Side-chain requirements of a minibinder against a Novosphingobium 8-oxo-dGTP diphosphatase

The target is an 8-oxo-dGTP diphosphatase from Novosphingobium, with the sequence: MILPVVAVALLREDGHILMQRRPEGKQHGGLWEFPGGKIDPGEGPIEAALREMDEELGVGLEARALMPVSFAHSDEVHSDERHRVLLLLYMARAWSGDPVAREGQQFAWVAPDALPDLDMPPLDIPLVRDLLRWIGAGATQGK

The starting design is a minibinder of 63 residues: SPKAAAQMRGIVQTPWMIVDAPGTATEAEKRSIVGLLRQLKGQTEDQGVKALIEEYIAKVQAL

Here is the predicted structure of the unmutated complex.
């Protein structure tokens, strides 16, 4: 069974992306990841993304601000088939509120070229590559 | 259930929207997405969702 999860890359005006790090002792403790979470029963991926950004960071997003940019899923070789994950990554350039760590995590605004150097969970790694490809394609068109 | 069907439609639509964007999907990427869609098809009992997934598989293979 595939478990769907959503995540959001908040892209700041200066090009930095918000990454968060869970406390030591939690699942993936000490690793950097895109903020996000599981899709609740009865909600779609966009609704889940909006809810998670409010819950984790106090950030208000509109559905129209979300752009799908990447996805990754676990390989059957590495996991029990009952626990396979599909991680959907969206990007946003506009939101209301200043991010506040609401769940005991730390966060940082990370320059795009520093993202590959972060210690991340395996599923987040291909998402970074796709995000940088998306950003780089847009950046070459002008300012 | 109708809510579970609606949720699955949203889940399968997202990978399709990413692949349908400017045509840069390699053959390996196409095979990977088709494999994912087939697994998702096996997770639903809704015949409308199954048909939608089959439509997306055909569209990916035609890219």
């Amino acid at each position: 069974m595939i478990l769907p999860v959503v995540a959001v890359a908040l892209l700041r005006e200066d090009g930095h992306i918000l990454m968060q790090r869970r406390p030591e002792g939690k699942q993936h403790g000490g690793l950097w990841e895109f903020p996000g979470g599981k899709i609740d029963p009865g909600e779609g991926p966009i609704e889940a993304a909006l809810r998670e950004m409010d819950e984790e960071l106090g950030v208000g997003l509109e559905a129209r601000a979300l752009m799908p940019v990447s996805f990754a899923h676990s390989d059957e070789v590495h996991s029990d088939e009952r626990h396979r994950v599909l991680l959907l990554l969206y990007m946003a350039r506009a939101w209301s509120g200043d991010p506040v760590a609401r769940e005991g995590q730390q966060f940082a605004w990370v320059a795009p070229d520093a993202l590959p150097d972060l210690d991340m969970p395996p599923l987040d790694i291909p998402l970074v590559r796709d995000l940088l490809r998306w950003i780089g394609a847009g950046a070459t068109q002008g300012k | 259930s109708p809510k579970a069907a609606a949720q699955m439609r949203g889940i399968v639509q997202t990978p399709w929207m990413i692949v349908d964007a400017p045509g840069t999907a390699t053959e390996a990427e196409k095979r990977s997405i088709v494999g994912l869609l087939r697994q998702l098809k096996g997770q639903t009992e809704d015949q409308g969702v199954k048909a939608l997934i089959e439509e997306y598989i055909a569209k990916v293979q035609a890219l």

The site is a largely hydrophobic stretch of β-sheet, including target P4, P68 to F71, H73, L86, L88 and Y90, bordered by loops that carry M1, I2, I39 to E43, and R84. The binder's first helix lays I11, T14, P15, M17 and I18 against the sheet, while its Q7 hydrogen-bonds to the backbone of target D40 and E43. The second helix brings I33 and L36 to the sheet and gathers Q39, L40 and Q43 around target I2.

All structures and binding outcomes here are predictions from modelled interfaces, not measurements. Each candidate is made from, and compared with, the running best, which at first is the starting design.

1. With I18Y, the binder may well bind the target less avidly. Binder I18, in the first helix, rests on target P68, V69, S70 and F71, whereas the tyrosine candidate cannot be placed with confidence. A long, rigid ring may fit this strand poorly, although there are no reliable new contacts to confirm it.

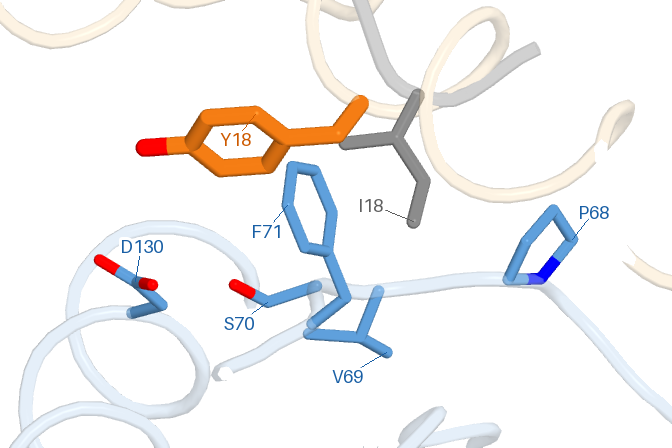
I18Y beside target P68 to F71 and D130, with the old side chain in gray, the new one in orange and target residues in blue. Only one of the repeated predictions is pictured each time, with dashes for its possible hydrogen bonds; the description keeps to bonds found in a majority of the models.

2. Carrying T14W, the binder forms a predicted interaction with the target that is far weaker than that of the running best. The threonine touches target L88 and Y90 and hydrogen-bonds to the latter. Tryptophan yields no dependable binding arrangement, plausibly because an indole is too large for a place where the first helix lies against the sheet.

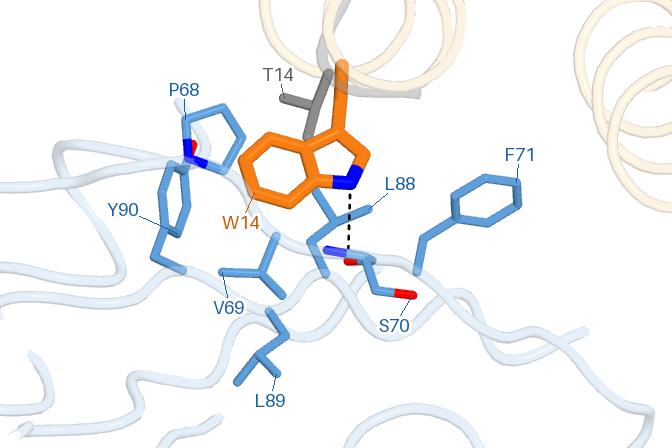
T14W with target P68 to F71 and L88 to Y90.

3. Following Q39E, the binder is expected to bind about as tightly as the running best. This second-helix residue keeps its contact with target I2, and its hydrogen bond to target R84 becomes a salt bridge. The cost of stripping water from a carboxylate may offset the added attraction. Glutamine is retained.

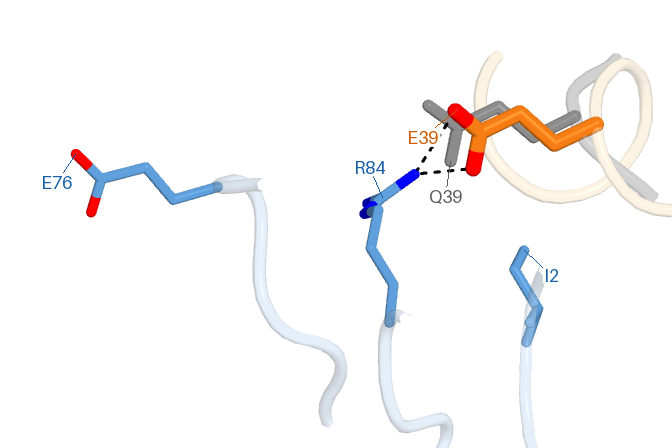
Q39E with target I2, E76 and R84.

4. Per the model, I18V probably impairs recognition of the target severely. Valine is a methylene shorter than the isoleucine that covers target P68 to F71, and the candidate's position on the target becomes uncertain. The interface, as it stands in this design, may have little tolerance for lost packing.

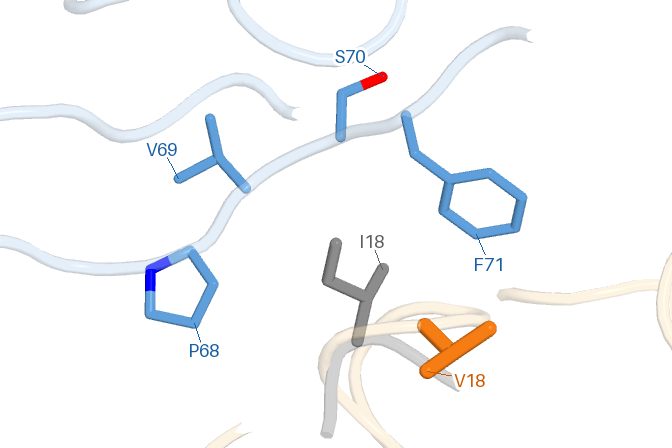
I18V, laid onto the earlier design's pose, with target P68 to F71.

5. I33L probably impairs binding in the model. Binder I33, in the second helix, leans on the ring of target F71, but the leucine candidate gives no trustworthy complex. Since the two side chains are equal in size and similarly hydrophobic, the position of the branch is a likely cause.

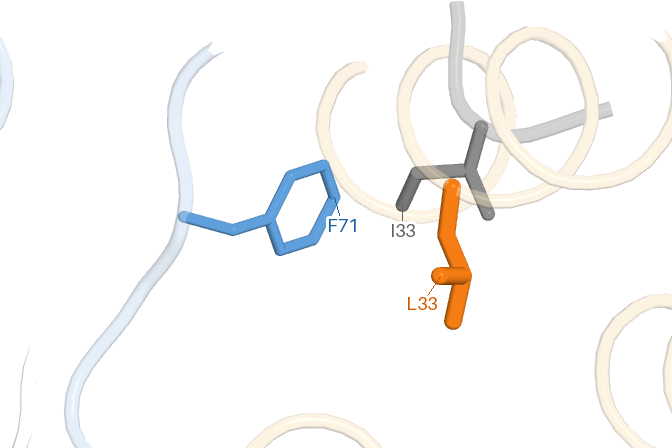
I33L beside target F71.

6. The computed effect of Q43Y on binding, judged against the running best, is a large reduction. Binder Q43 lies against target M1 and I2 and hydrogen-bonds to the I2 backbone. With tyrosine, no binding mode is predicted confidently, which suggests that a bulky phenol cannot replace the flexible amide beside the target's N-terminus.

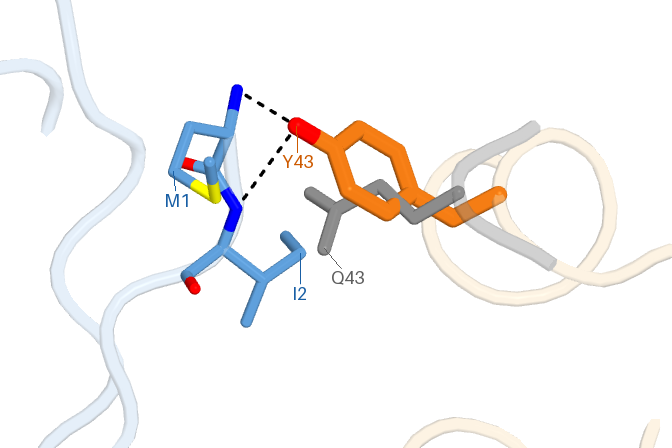
Q43Y with target M1 and I2.

7. With G10A, the modelled binder may well bind the target far more avidly. Glycine only grazes target P45, whereas the alanine methyl settles against it. Elsewhere, binder K3 loses contact with target G42, and binder M17 with target P68. Alanine may help this design by filling a small gap or steadying the first helix, though so modest a contact does not explain the size of the gain. This candidate becomes the running best.

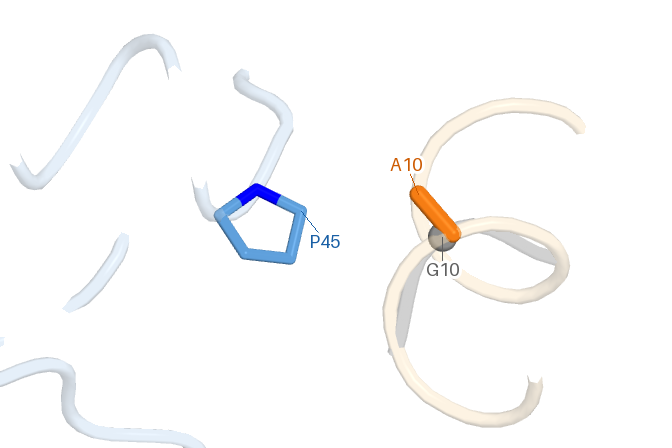
G10A beside target P45.

8. Carrying P22D, the binder forms an interaction with the target that is predicted to be stronger than that of the running best. The proline, at the end of the first helix, has no consistent contact with the target, while aspartate just reaches target R133. Opposite charges attract without close packing, which could account for the benefit. P22D is carried forward with G10A.

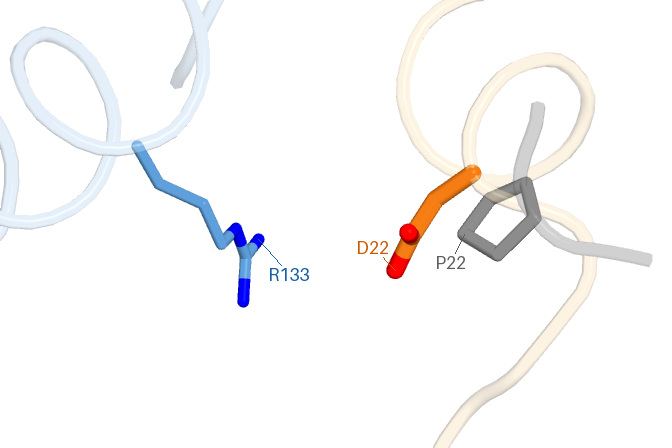
P22D beside target R133.

9. Following L36S, the binder is expected to bind much less tightly. Binder L36 sits among target F71, H73 and L86, and the serine candidate cannot be positioned reliably. A short, polar side chain presumably leaves this largely nonpolar patch uncovered.

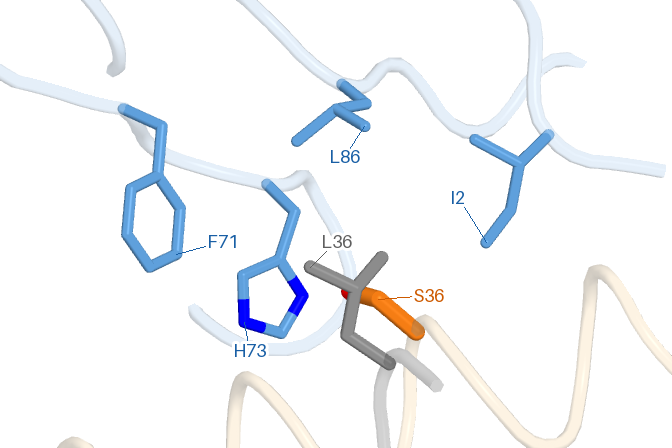
L36S, laid onto the earlier design's pose, with target I2, F71, H73 and L86.

10. Per the model, A10G probably leaves recognition of the target intact. The contact with target P45 fades to a graze again, and binder Q7 gains one with target I39. Reversing a large gain thus costs almost nothing, which the contacts do not explain. Binder D22, now the only difference from the starting design, may make alanine less necessary. The running best keeps A10.

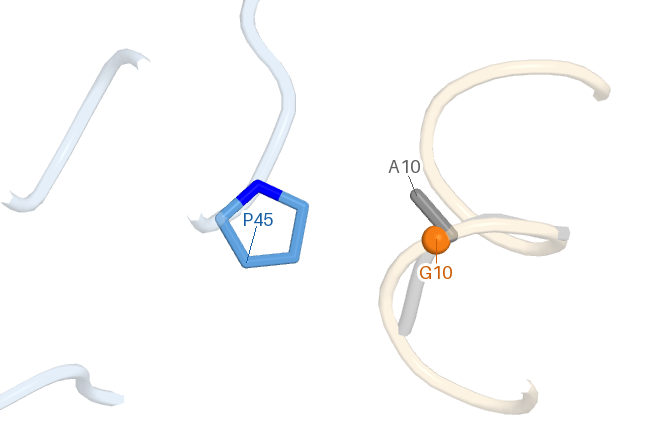
A10G beside target P45.

11. L40F probably impairs binding, and the predicted loss is large. Leucine at this second-helix position touches target I2, and phenylalanine also reaches L86. Binder Q7 and I11 gain contacts with target G42 and P45, respectively, but binder L36 parts from target F71. The ring may disturb its neighbour's packing at a cost that the added contacts cannot repay.

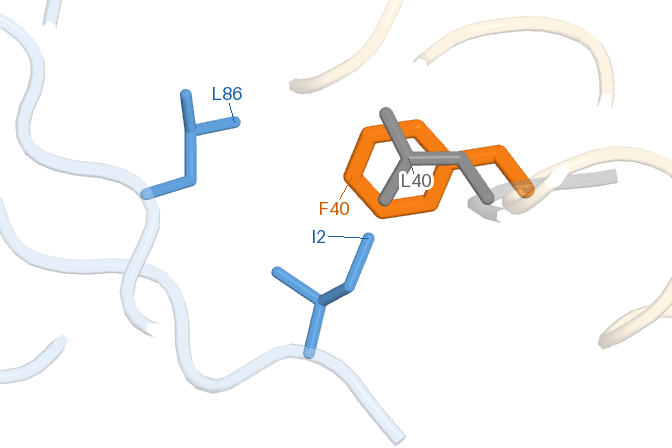
L40F with target I2 and L86.

12. The predicted effect of Q43E on binding, judged against the running best, is a reduction. Glutamate preserves the contacts with target M1 and I2, including the backbone hydrogen bond, and binder Q7 now touches target G42 and hydrogen-bonds to its backbone. The contacts therefore do not explain the loss. One possibility is the penalty for partly burying a charge without a salt bridge.

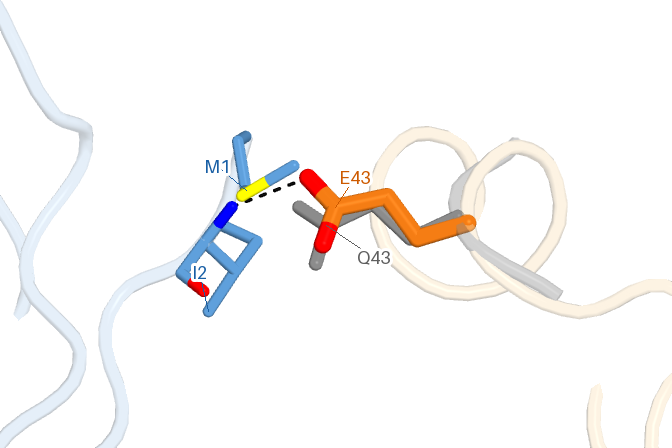
Q43E with target M1 and I2.

13. With L36V, the binder may well bind far less avidly, according to the model. Valine keeps target H73 and L86 and picks up I2, while binder I11 gains target P45, but position 36 no longer reaches target F71. The same contact disappears with L40F, supporting the inference that leucine's reach to this ring matters beyond hydrophobicity alone.

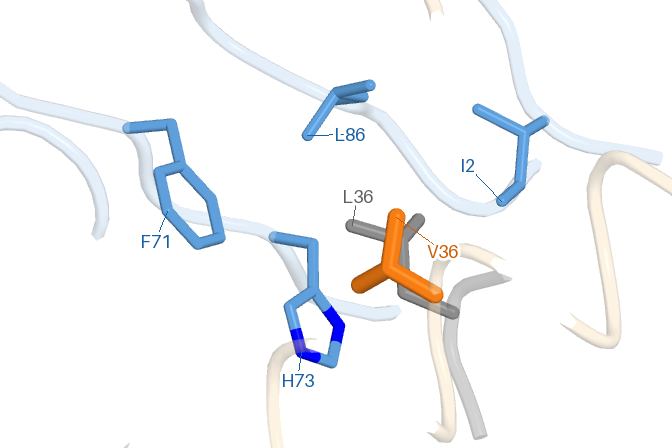
L36V with target I2, F71, H73 and L86.

14. Carrying P15I, the binder forms a computed interaction that is stronger than that of the running best. Proline touches target F71 and L88, and isoleucine retains only F71. Binder M17 regains target P68, while binder T14 loses its hydrogen bond to target Y90. Because proline lacks the amide hydrogen that a regular helix needs, the gain may come from a better-formed first helix or from a better fit against F71. P15I joins the running best.

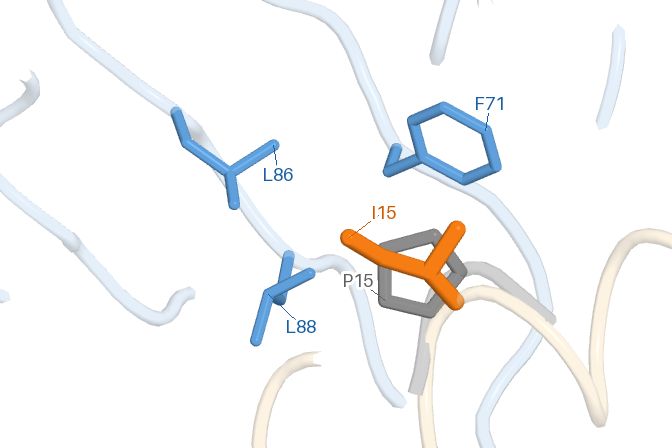
P15I with target F71, L86 and L88.

15. Following I18T, the binder is predicted to bind less tightly. Threonine stays against target V69, S70 and F71 but loses P68. Binder T14 recovers its contact and hydrogen bond with target Y90, apparently without compensating. A hydroxyl is probably a poor substitute for hydrocarbon along this strand.

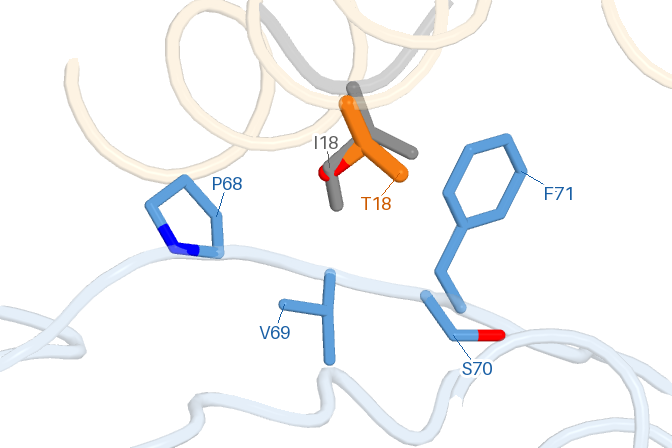
I18T with target P68 to F71.

16. Per the model, I18V on the current running best probably leaves recognition of the target intact. Valine covers target P68 to F71 as isoleucine does. The same mutation is strongly disfavoured in the starting design, so the accumulated mutations seem to make the shorter side chain tolerable, though none can be singled out. Valine also resembles threonine in shape, which points to polarity as the trouble with I18T. Isoleucine is retained.

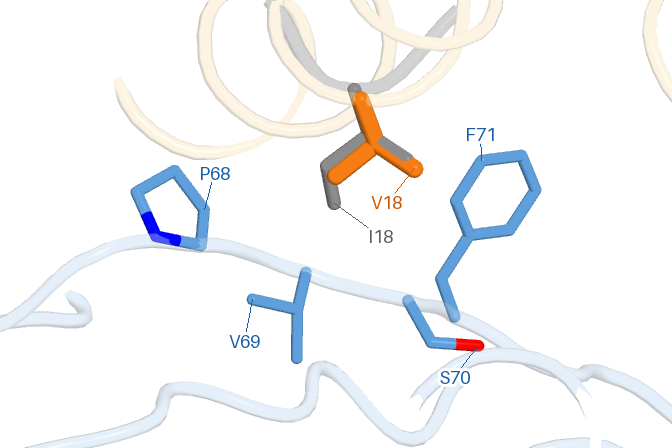
I18V with target P68 to F71.

The best design overall is candidate 14, G10A/P15I/P22D, which has a confidently modelled interface and is predicted to bind far better than the starting design: SPKAAAQMRAIVQTIWMIVDADGTATEAEKRSIVGLLRQLKGQTEDQGVKALIEEYIAKVQAL

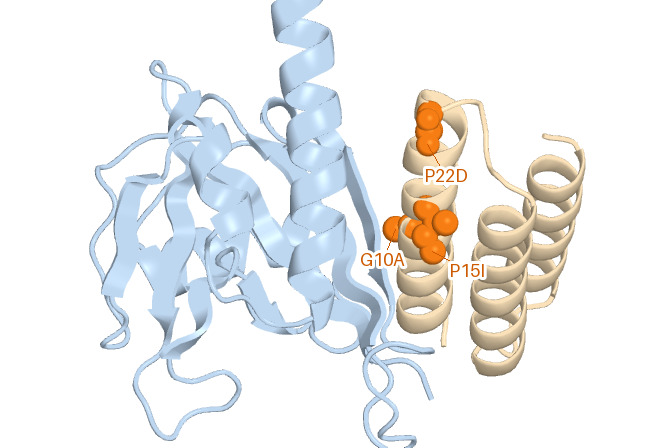
The final complex, with the target in pale blue, the binder in pale orange and the G10A/P15I/P22D side chains as orange spheres.

The predictions favour a binder that surrounds target F71 with well-fitted aliphatic side chains, supplied in the final model by I15, I18, V19, I33 and L36. Leucine is strongly preferred to valine or serine at binder position 36, and isoleucine is preferred to leucine at 33 and to proline at 15. Position 18 suits isoleucine, accepts valine only in the improved design, and fares worse with tyrosine or threonine.

Around this core, the models favour alanine at binder position 10 against target P45, although it is dispensable once D22 is present, and aspartate at 22, which forms a salt bridge with target R133 in the final complex. Near target I2, they favour leucine at binder position 40 and neutral glutamine at 43, while 39 accepts glutamine or glutamate opposite target R84. Binder T14 offers a compact fit against target L88, and its hydrogen bond to Y90 appears optional. The changes to avoid, on these predictions, are large aromatic rings at binder positions 14, 18, 40 and 43, a negative charge at 43, and mutations that separate binder position 36 from target F71, even when they add contacts elsewhere.